Shaping a nanobody against molybdopterin-guanine dinucleotide biosynthesis protein B

A positively charged arginine stands on a helix near the end of molybdopterin-guanine dinucleotide biosynthesis protein B, our target. The site around it includes hydrophobic helix residues, a short strand and a proline-rich loop. All structures and binding effects described here are inferred by computation, and none is measured.

The target sequence is: MPPVVSFVAASSNSGKTTLIEKIVPILKVRGLRVAVIKHASKGFDVDQPGKDSWRFQEAGADAVVLVGPEQLAVMRRLTGPPAPGEVELLAGNVDIIIKEGFKQDEINRIEVFRAGVSAERPLSLDDPSFLALVSDKPFSVPIPRFDLDDAEGVAEFIVRLHGL

The binder, a nanobody numbered sequentially along its chain, starts as: EVQLVESGGGVVQPGRSLRLSCAASGFTISSYLMHWVRQAPGKGLEWIGNIFPDGSTLYNPSLKSLVTISRDDSTNTLYLQMNSLRAEDTAIYYCARIDVPRPGEKQENYWGKGTLVTVSS

Predicted structure:
């Protein structure tokens, strides 16, 4: 099983997505295959009305699979939460899985904190079980701390931590 | 039994350098991620940096130019070199082994008792 690292924040607009967008190409340059799993708590819509795949879903198909020359897409109707590890299996043959937006059931969490967006203080001030804190302010925490713009440092930490 | 013992603290003048030691027993220090952490009087714990099993290091960005972490595998000892010491570097300095738990395992954290560094003119 590839290692899984979860990026967590107390508030939206913390910079999680921007940080992940910078980390992925850094990992790719090191020759790693990377999967990203995002929790879309408000739902999502990646299909367009009128497309054949959309029409199949409207007809009630429980799954629609698109197979192109360079891409595969799977749209599957859920009747309940996925089983533990089920979503990770969908990531395929990768060297590392990055998760964004998953809640307290995750281990190997990295907190991302941006001052002034809502939360006054990072979660890791009171919970040292986080692997690291990535923040735009210098907080005194007993875990590794990186500046919010230091995607290289965070990527290096992840690579070394997991022996990649 | 895992044990970590820091030494090398004391009173030092501003602008000077100091090397702290952390003697490890009960485990092979080069097999684990090892950290230095400090606590200034009346303040919270502050991570200084770590050293990975492969010998590579990462540092707190606020301290990066002032500190160096190294390890001597033959003596099972971790070191912290501090340069250009300032009054705000007065703290208790701890070495720590903070394990990354596997699924279903409890996180195991091991800390020394600390060594006091006082930077005073």
């Amino acid at each position: 099983m590839p290692p899984v690292v979860s990026f967590v924040a107390a508030s939206s607009n913390s910079g999680k997505t921007t940080l992940i967008e910078k980390i992925v190409p850094i990992l790719k340059v090191r020759g790693l295959r990377v999967a990203v799993i995002k929790h879309a708590s408000k739902g999502f819509d990646v299909d367009q009305p009128g497309k054949d795949s959309w029409r199949f879903q409207e007809a009630g198909a429980d799954a629609v699979v698109l197979v192109g020359p360079e891409q595969l897409a799977v749209m599957r109707r859920l009747t309940g939460p996925p089983a533990p590890g089920e979503v990770e299996l969908l990531a395929g043959n990768v060297d590392i899985i990055i998760k964004e937006g998953f809640k307290q059931d995750e281990i190997n969490r990295i907190e991302v904190f941006r001052a002034g967006v809502s939360a006054e203080r990072p979660l890791s001030l009171d919970d040292p079980s986080f692997l690291a804190l990535v923040s735009d302010k210098p907080f005194s925490v007993p875990i590794p701390r990186f500046d919010l713009d230091d995607a290289e440092g965070v990527a290096e930490f992840i690579v070394r931590l997991h022996g990649l | 039994e895992v044990q970590l013992v820091e030494s090398g603290g004391g009173v030092v003048q501003p602008g000077r350098s100091l090397r702290l030691s952390c003697a490890a027993s009960g485990f092979t220090i080069s097999s684990y991620l090892m950290h230095w952490v400090r606590q200034a009087p009346g303040k919270g714990l502050e991570w200084i940096g770590n050293i990975f099993p492969d010998g590579s290091t990462l540092y707190n960005p606020s301290l990066k130019s002032l500190v160096t972490i190294s390890r001597d595998d033959s003596t099972n000892t971790l070191y912290l070199q501090m340069n250009s010491l300032r009054a705000e570097d007065t703290a208790i300095y701890y070495c720590a082994r903070i394990d990354v738990p596997r699924p279903g395992e409890k996180q195991e954290n091991y800390w020394g008792k600390g060594t006091l560094v006082t930077v005073s003119s």

Each design is compared with the running best, initially this starting sequence. Residues belong to the binder unless marked as the target's.

What does E105Q do in CDR3? It is predicted to be beneficial and becomes the running best. Neither glutamate nor glutamine contacts the target steadily, and Val100 loses its contact with target Leu131. Removing a negative charge may help, but the contacts do not explain the gain.

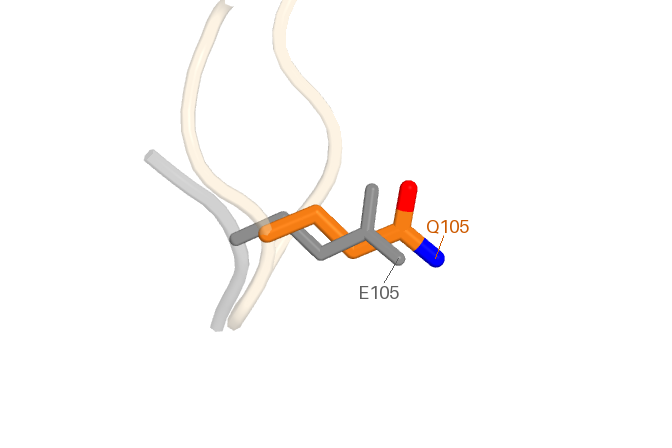
E105Q is shown with the old side chain gray and the new one orange; target residues, blue in other close-ups, are too distant to draw. Each close-up shows one of several predicted models, with close polar atoms joined by dashes; the text follows the consensus of the predictions, so the two can differ.

How does I98F, also in CDR3, fare? The prediction is neutral, so Ile98 stays. Isoleucine grazes target Pro142, whereas the larger phenylalanine rests on target Ile143. New hydrogen bonds form elsewhere in CDR3, but Asp54 loses its salt bridge to target Arg160, so gains and losses may cancel.

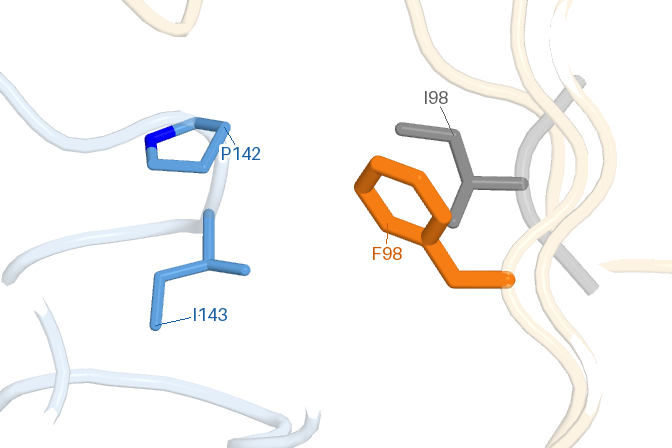
I98F is shown with target Pro142 and Ile143.

What follows from Y59E in CDR2? This mutation is predicted to be strongly deleterious and is dropped. Tyr59 only brushes target Arg145, yet with glutamate the binder has no reliable placement. That faint contact explains little; the added negative charge or lost bulk may be responsible.

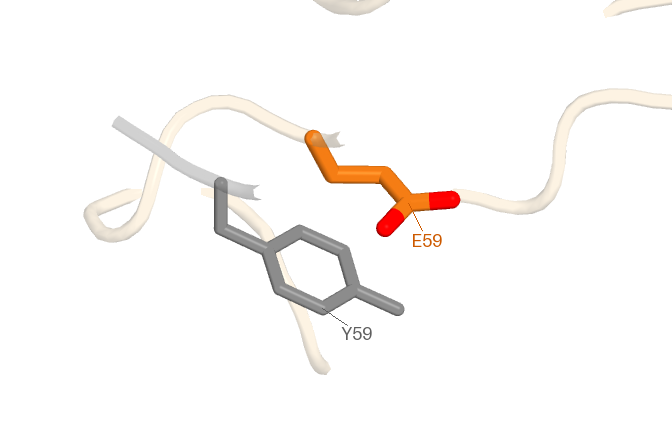
Y59E is shown with no target residue near enough to draw.

What about D54W in CDR2? A strongly deleterious effect is predicted, and Asp54 stays. The aspartate lies against target Arg160 and forms a salt bridge with it, while the variant cannot be positioned with confidence. Tryptophan offers no complementary charge and may be too bulky here.

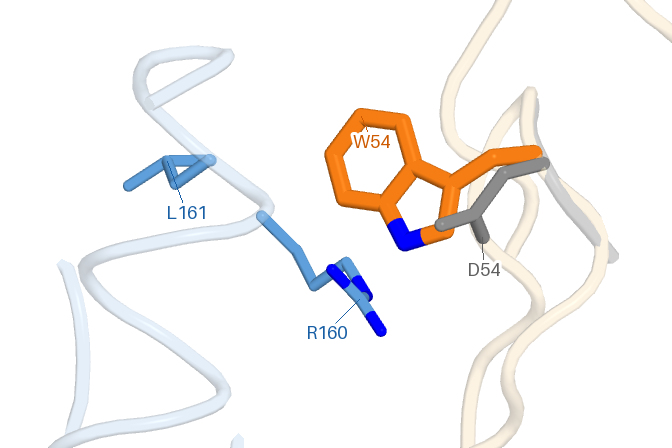
D54W is laid onto the earlier pose, beside target Arg160 and Leu161.

How does N50Y+F52E+P101Y, spanning CDR2 and CDR3, compare? The design is predicted to be strongly deleterious and is set aside. Beforehand, Asn50 skims target Pro144 and Phe157, Phe52 presses against target Phe157 and Arg160, and Pro101 meets target Ile107. Afterwards, no dependable pose emerges. A charge in place of an aromatic ring could spoil the packing, but no single mutation can be blamed.

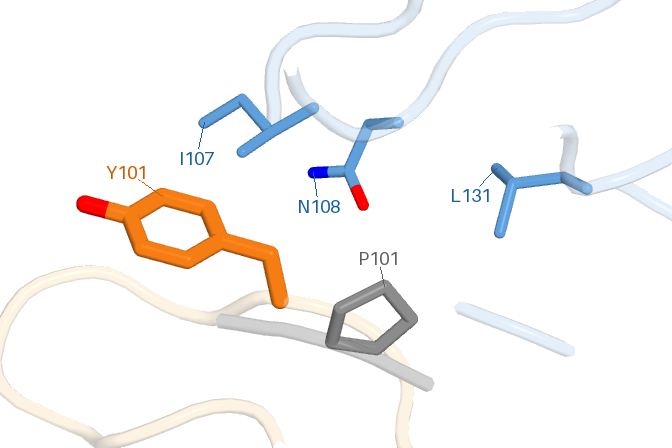
P101Y is shown with target Ile107, Asn108 and Leu131.

What happens with H35W in CDR1? It is predicted to be beneficial and joins Gln105 in the running best. Histidine touches target Pro144, while tryptophan also reaches target Leu131 and Ile143, suggesting that the larger ring covers this hydrophobic patch better. The binder shifts, gaining a hydrogen bond from the Thr57 backbone to target Arg160 and giving up the Asp54 salt bridge.

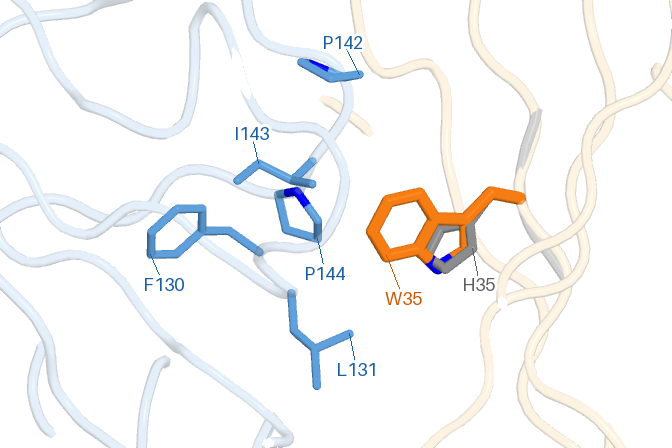
H35W is shown with the old binder laid onto the new pose, near target Leu131, Ile143 and Pro144.

Where does W35H+Q105E+E108Q lead? The combination is predicted to be strongly deleterious and is not kept. Back as histidine, residue 35 retains target Pro144 but loses target Leu131 and Ile143. In CDR3, Glu105 and Gln108 make no lasting contact, and the shifted pose restores the Asp54 salt bridge. Undoing both earlier gains plausibly explains the decline, though the share of E108Q is unknown.

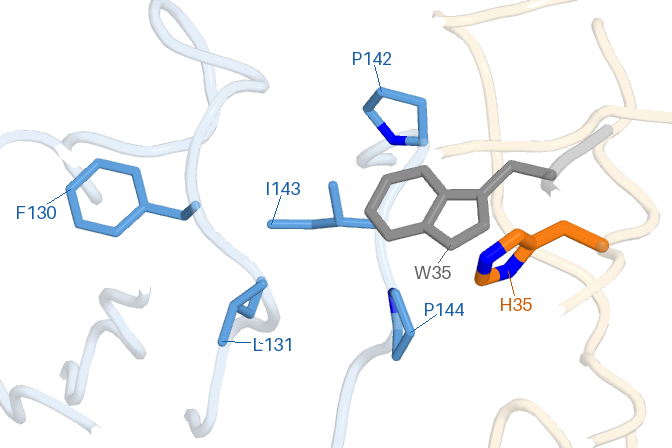
W35H is shown near target Leu131, Ile143 and Pro144.

What is the effect of R102V in CDR3? The prediction is strongly deleterious, so Arg102 remains. Arginine donates a hydrogen bond to the backbone of target Met1 and leans on target Pro3. The valine design has no trustworthy placement, perhaps because a short, nonpolar side chain supplies neither that reach nor that bond.

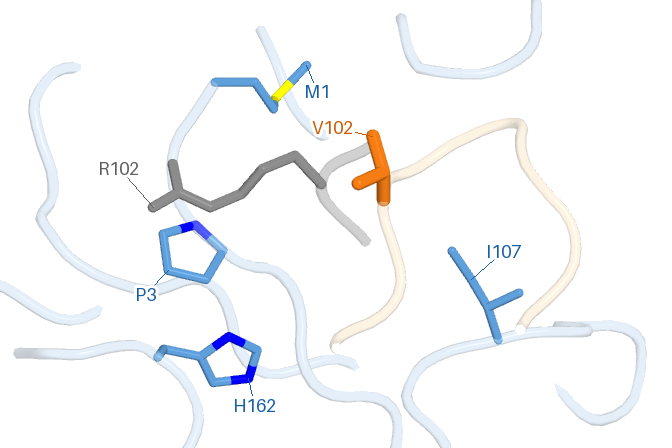
R102V is shown with target Met1, Pro3, Ile107 and His162.

How does L33V+N50L+Q105M, with a mutation in each CDR, turn out? It is predicted to be beneficial, and all three are carried forward. Their contacts are faint both before and after: residue 33 with target Leu161, residue 50 with target Pro144 and Phe157, and residue 105 with target Ile107. Elsewhere, Val100 gains target His162 and Leu58 leaves target Pro144. Replacing polar amides may suit these hydrophobic surroundings, but the individual effects cannot be separated.

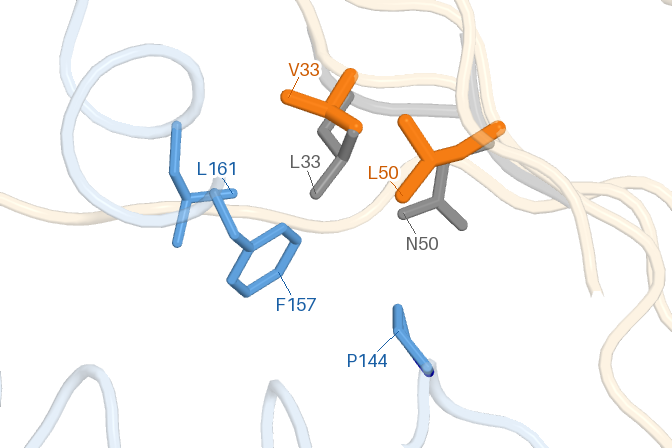
L33V+N50L is shown with target Pro144, Phe157 and Leu161.

What comes of W35H+P103G+Q107R, in CDR1 and CDR3? Together they are predicted to be neutral, and the running best stands. Here either ring at position 35 contacts just target Pro144. Glycine gives up the packing of Pro103 against target Met1 and Val4. Arg107 keeps the glutamine's hydrogen bond to the backbone of target Ser129 and also bonds to that of target Pro128. The pose shifts, and tryptophan appears dispensable in this combination.

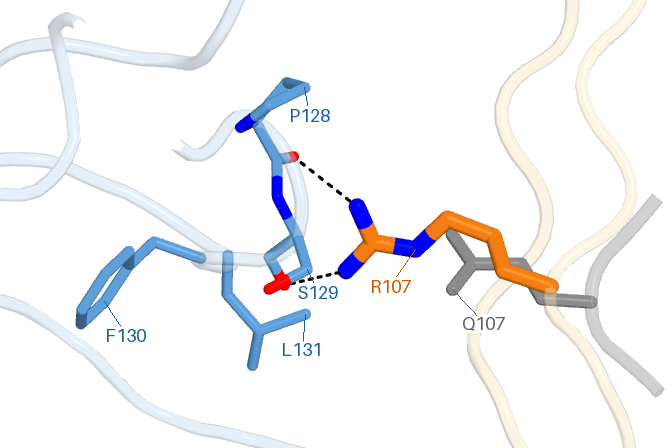
Q107R is shown with the old binder laid onto the new pose, beside target Pro128, Ser129, Phe130 and Leu131.

What does L58F do in CDR2? A beneficial effect is predicted, and the running best takes it up. Leucine contacts target Phe157, while phenylalanine extends to target Phe146 and Glu156 as well. Its broad ring probably spans the target's strand and helix better. As the binder moves, Ser56 meets target Arg160 and Pro61 meets target Arg145 and Phe146, while Leu45 loses its backbone hydrogen bonds to the target loop.

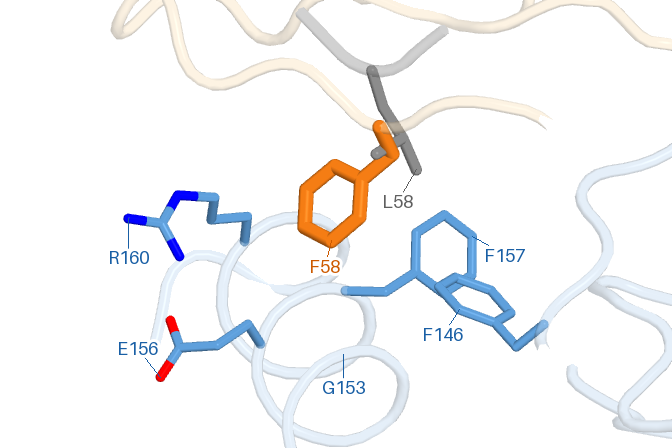
L58F is shown near target Phe146, Glu156 and Phe157.

How does Y59R in CDR2 fare? It is predicted to be neutral and is not adopted. Like tyrosine, arginine only grazes target Arg145, to which Ser62 now makes a hydrogen bond. The ring thus seems unnecessary, and the earlier trouble with glutamate may reflect its negative charge or shorter length.

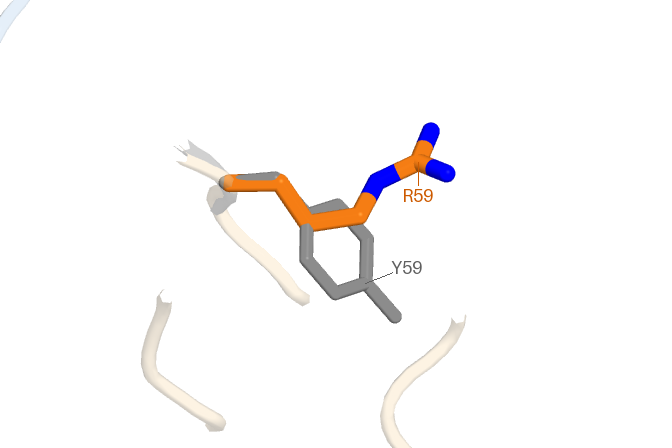
Y59R is shown with no target residue in drawing range.

What happens with D54S in CDR2? The mutation is predicted to be strongly deleterious and is discarded. Aspartate pairs with target Arg160 again in the running best, whereas uncharged serine finds no steady partner. The binder shifts, parting Ser56 from target Arg160 and Phe58 from target Glu156. The salt bridge may therefore help hold this version of CDR2 against the helix.

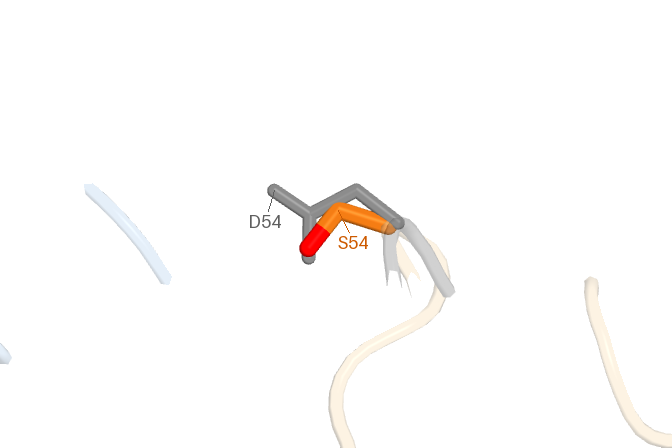
D54S is shown with the old binder laid onto the new pose and no target residue close enough to draw.

What about F52K in the same loop? It is predicted to be strongly deleterious, so Phe52 stays. The ring nestles against target Phe157, Arg160 and Leu161, while the lysine design yields no convincing pose. Lysine probably sacrifices hydrophobic packing and may also repel the target arginine.

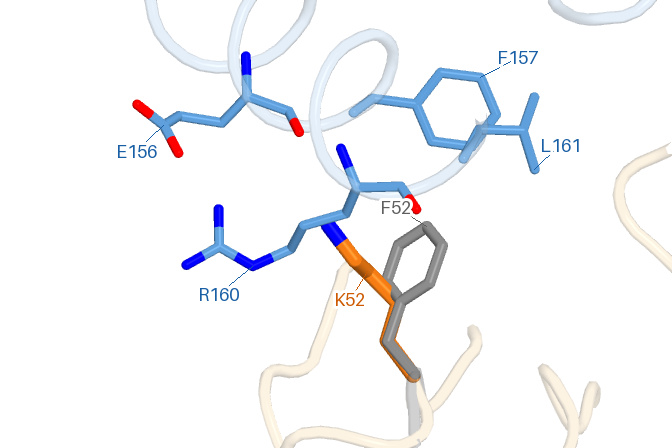
F52K is laid onto the earlier pose, near target Phe157, Arg160 and Leu161.

What follows from P103Q in CDR3? The predicted effect is neutral, and Pro103 is retained. Both side chains lie against target Ile107, suggesting that this contact does not require proline's rigid ring.

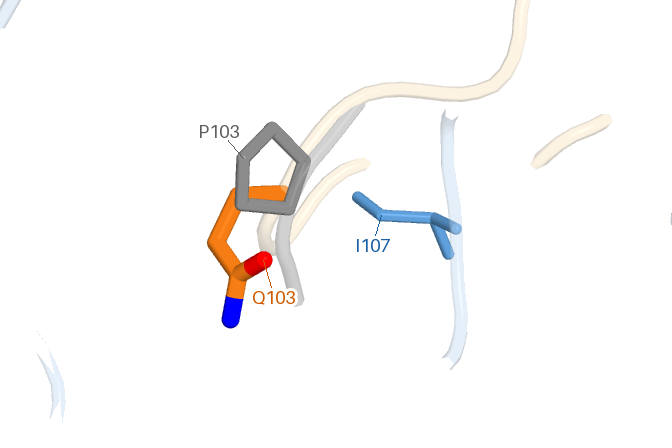
P103Q is shown with target Ile107.

How does F58M in CDR2 compare? It is predicted to be deleterious and is left behind. Methionine keeps target Phe157 but loses target Phe146 and Glu156, and Phe52 also slips off target Phe157. Leucine has a similarly limited reach, which supports a preference for an aromatic ring over hydrophobicity alone.

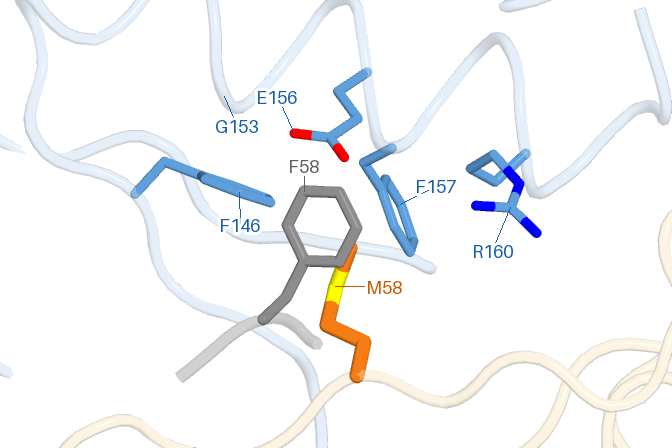
F58M is shown near target Phe146, Glu156 and Phe157.

What does D54Q do in CDR2? The prediction is deleterious, and the running best is unchanged. Glutamine loses the salt bridge to target Arg160 and makes no stable contact of its own, while Phe52, Ser56 and Phe58 each lose some packing on the target helix. Tryptophan, serine and glutamine differ widely in size, so the missing negative charge is the likeliest common cause.

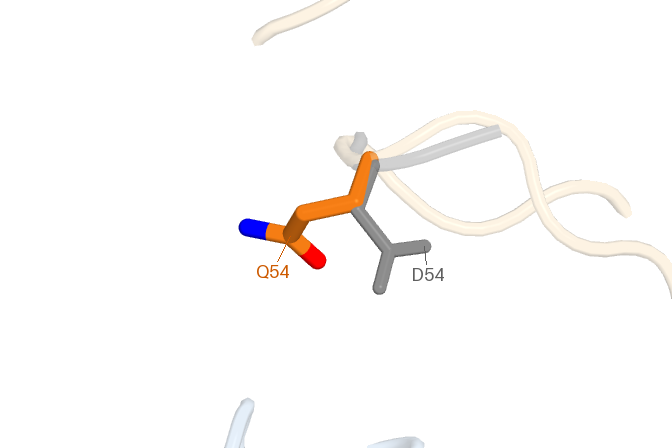
D54Q is shown with the old binder laid onto the new pose and no target residue near enough to draw.

The best design overall carries L33V+H35W+N50L+L58F+E105M. It is predicted to be far better than the start, and its interface is modelled with confidence.

Its sequence is: EVQLVESGGGVVQPGRSLRLSCAASGFTISSYVMWWVRQAPGKGLEWIGLIFPDGSTFYNPSLKSLVTISRDDSTNTLYLQMNSLRAEDTAIYYCARIDVPRPGMKQENYWGKGTLVTVSS

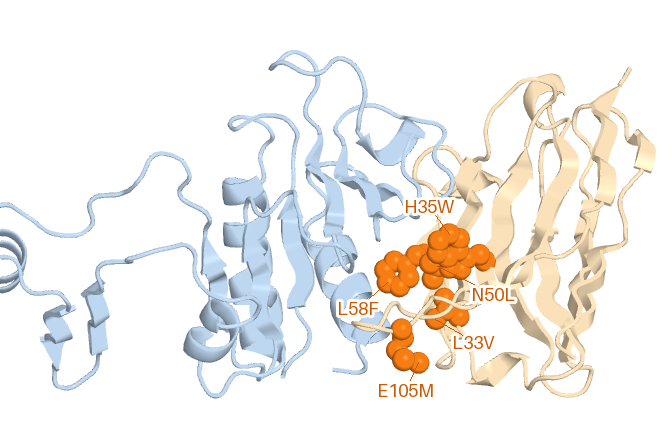
The whole complex shows the target in pale blue and the binder in pale orange, with side chains that differ from the start as orange spheres.

Against this target, the predictions favor a CDR2 that combines aromatic rings with a negative charge. Phe52 covers target Phe157, Arg160 and Leu161, Phe58 reaches target Phe146, Glu156 and Phe157, and Asp54 pairs with target Arg160. Aspartate is preferred over every replacement tried, although some favorable poses lack its salt bridge.

Along the target loop from Val141 to Pro144, the predictions favor large hydrophobic side chains. These come from Trp35, whose advantage may depend on context, and the unmutated framework Trp47, which also bonds backbone to backbone with target Val141. In CDR3, arginine is preferred to valine at 102, while position 103 tolerates glutamine. Val33, Leu50 and Met105 are supported only as a group. The predictions argue against a charged residue at 52, an uncharged one at 54, a nonaromatic one at 58 and glutamate at 59.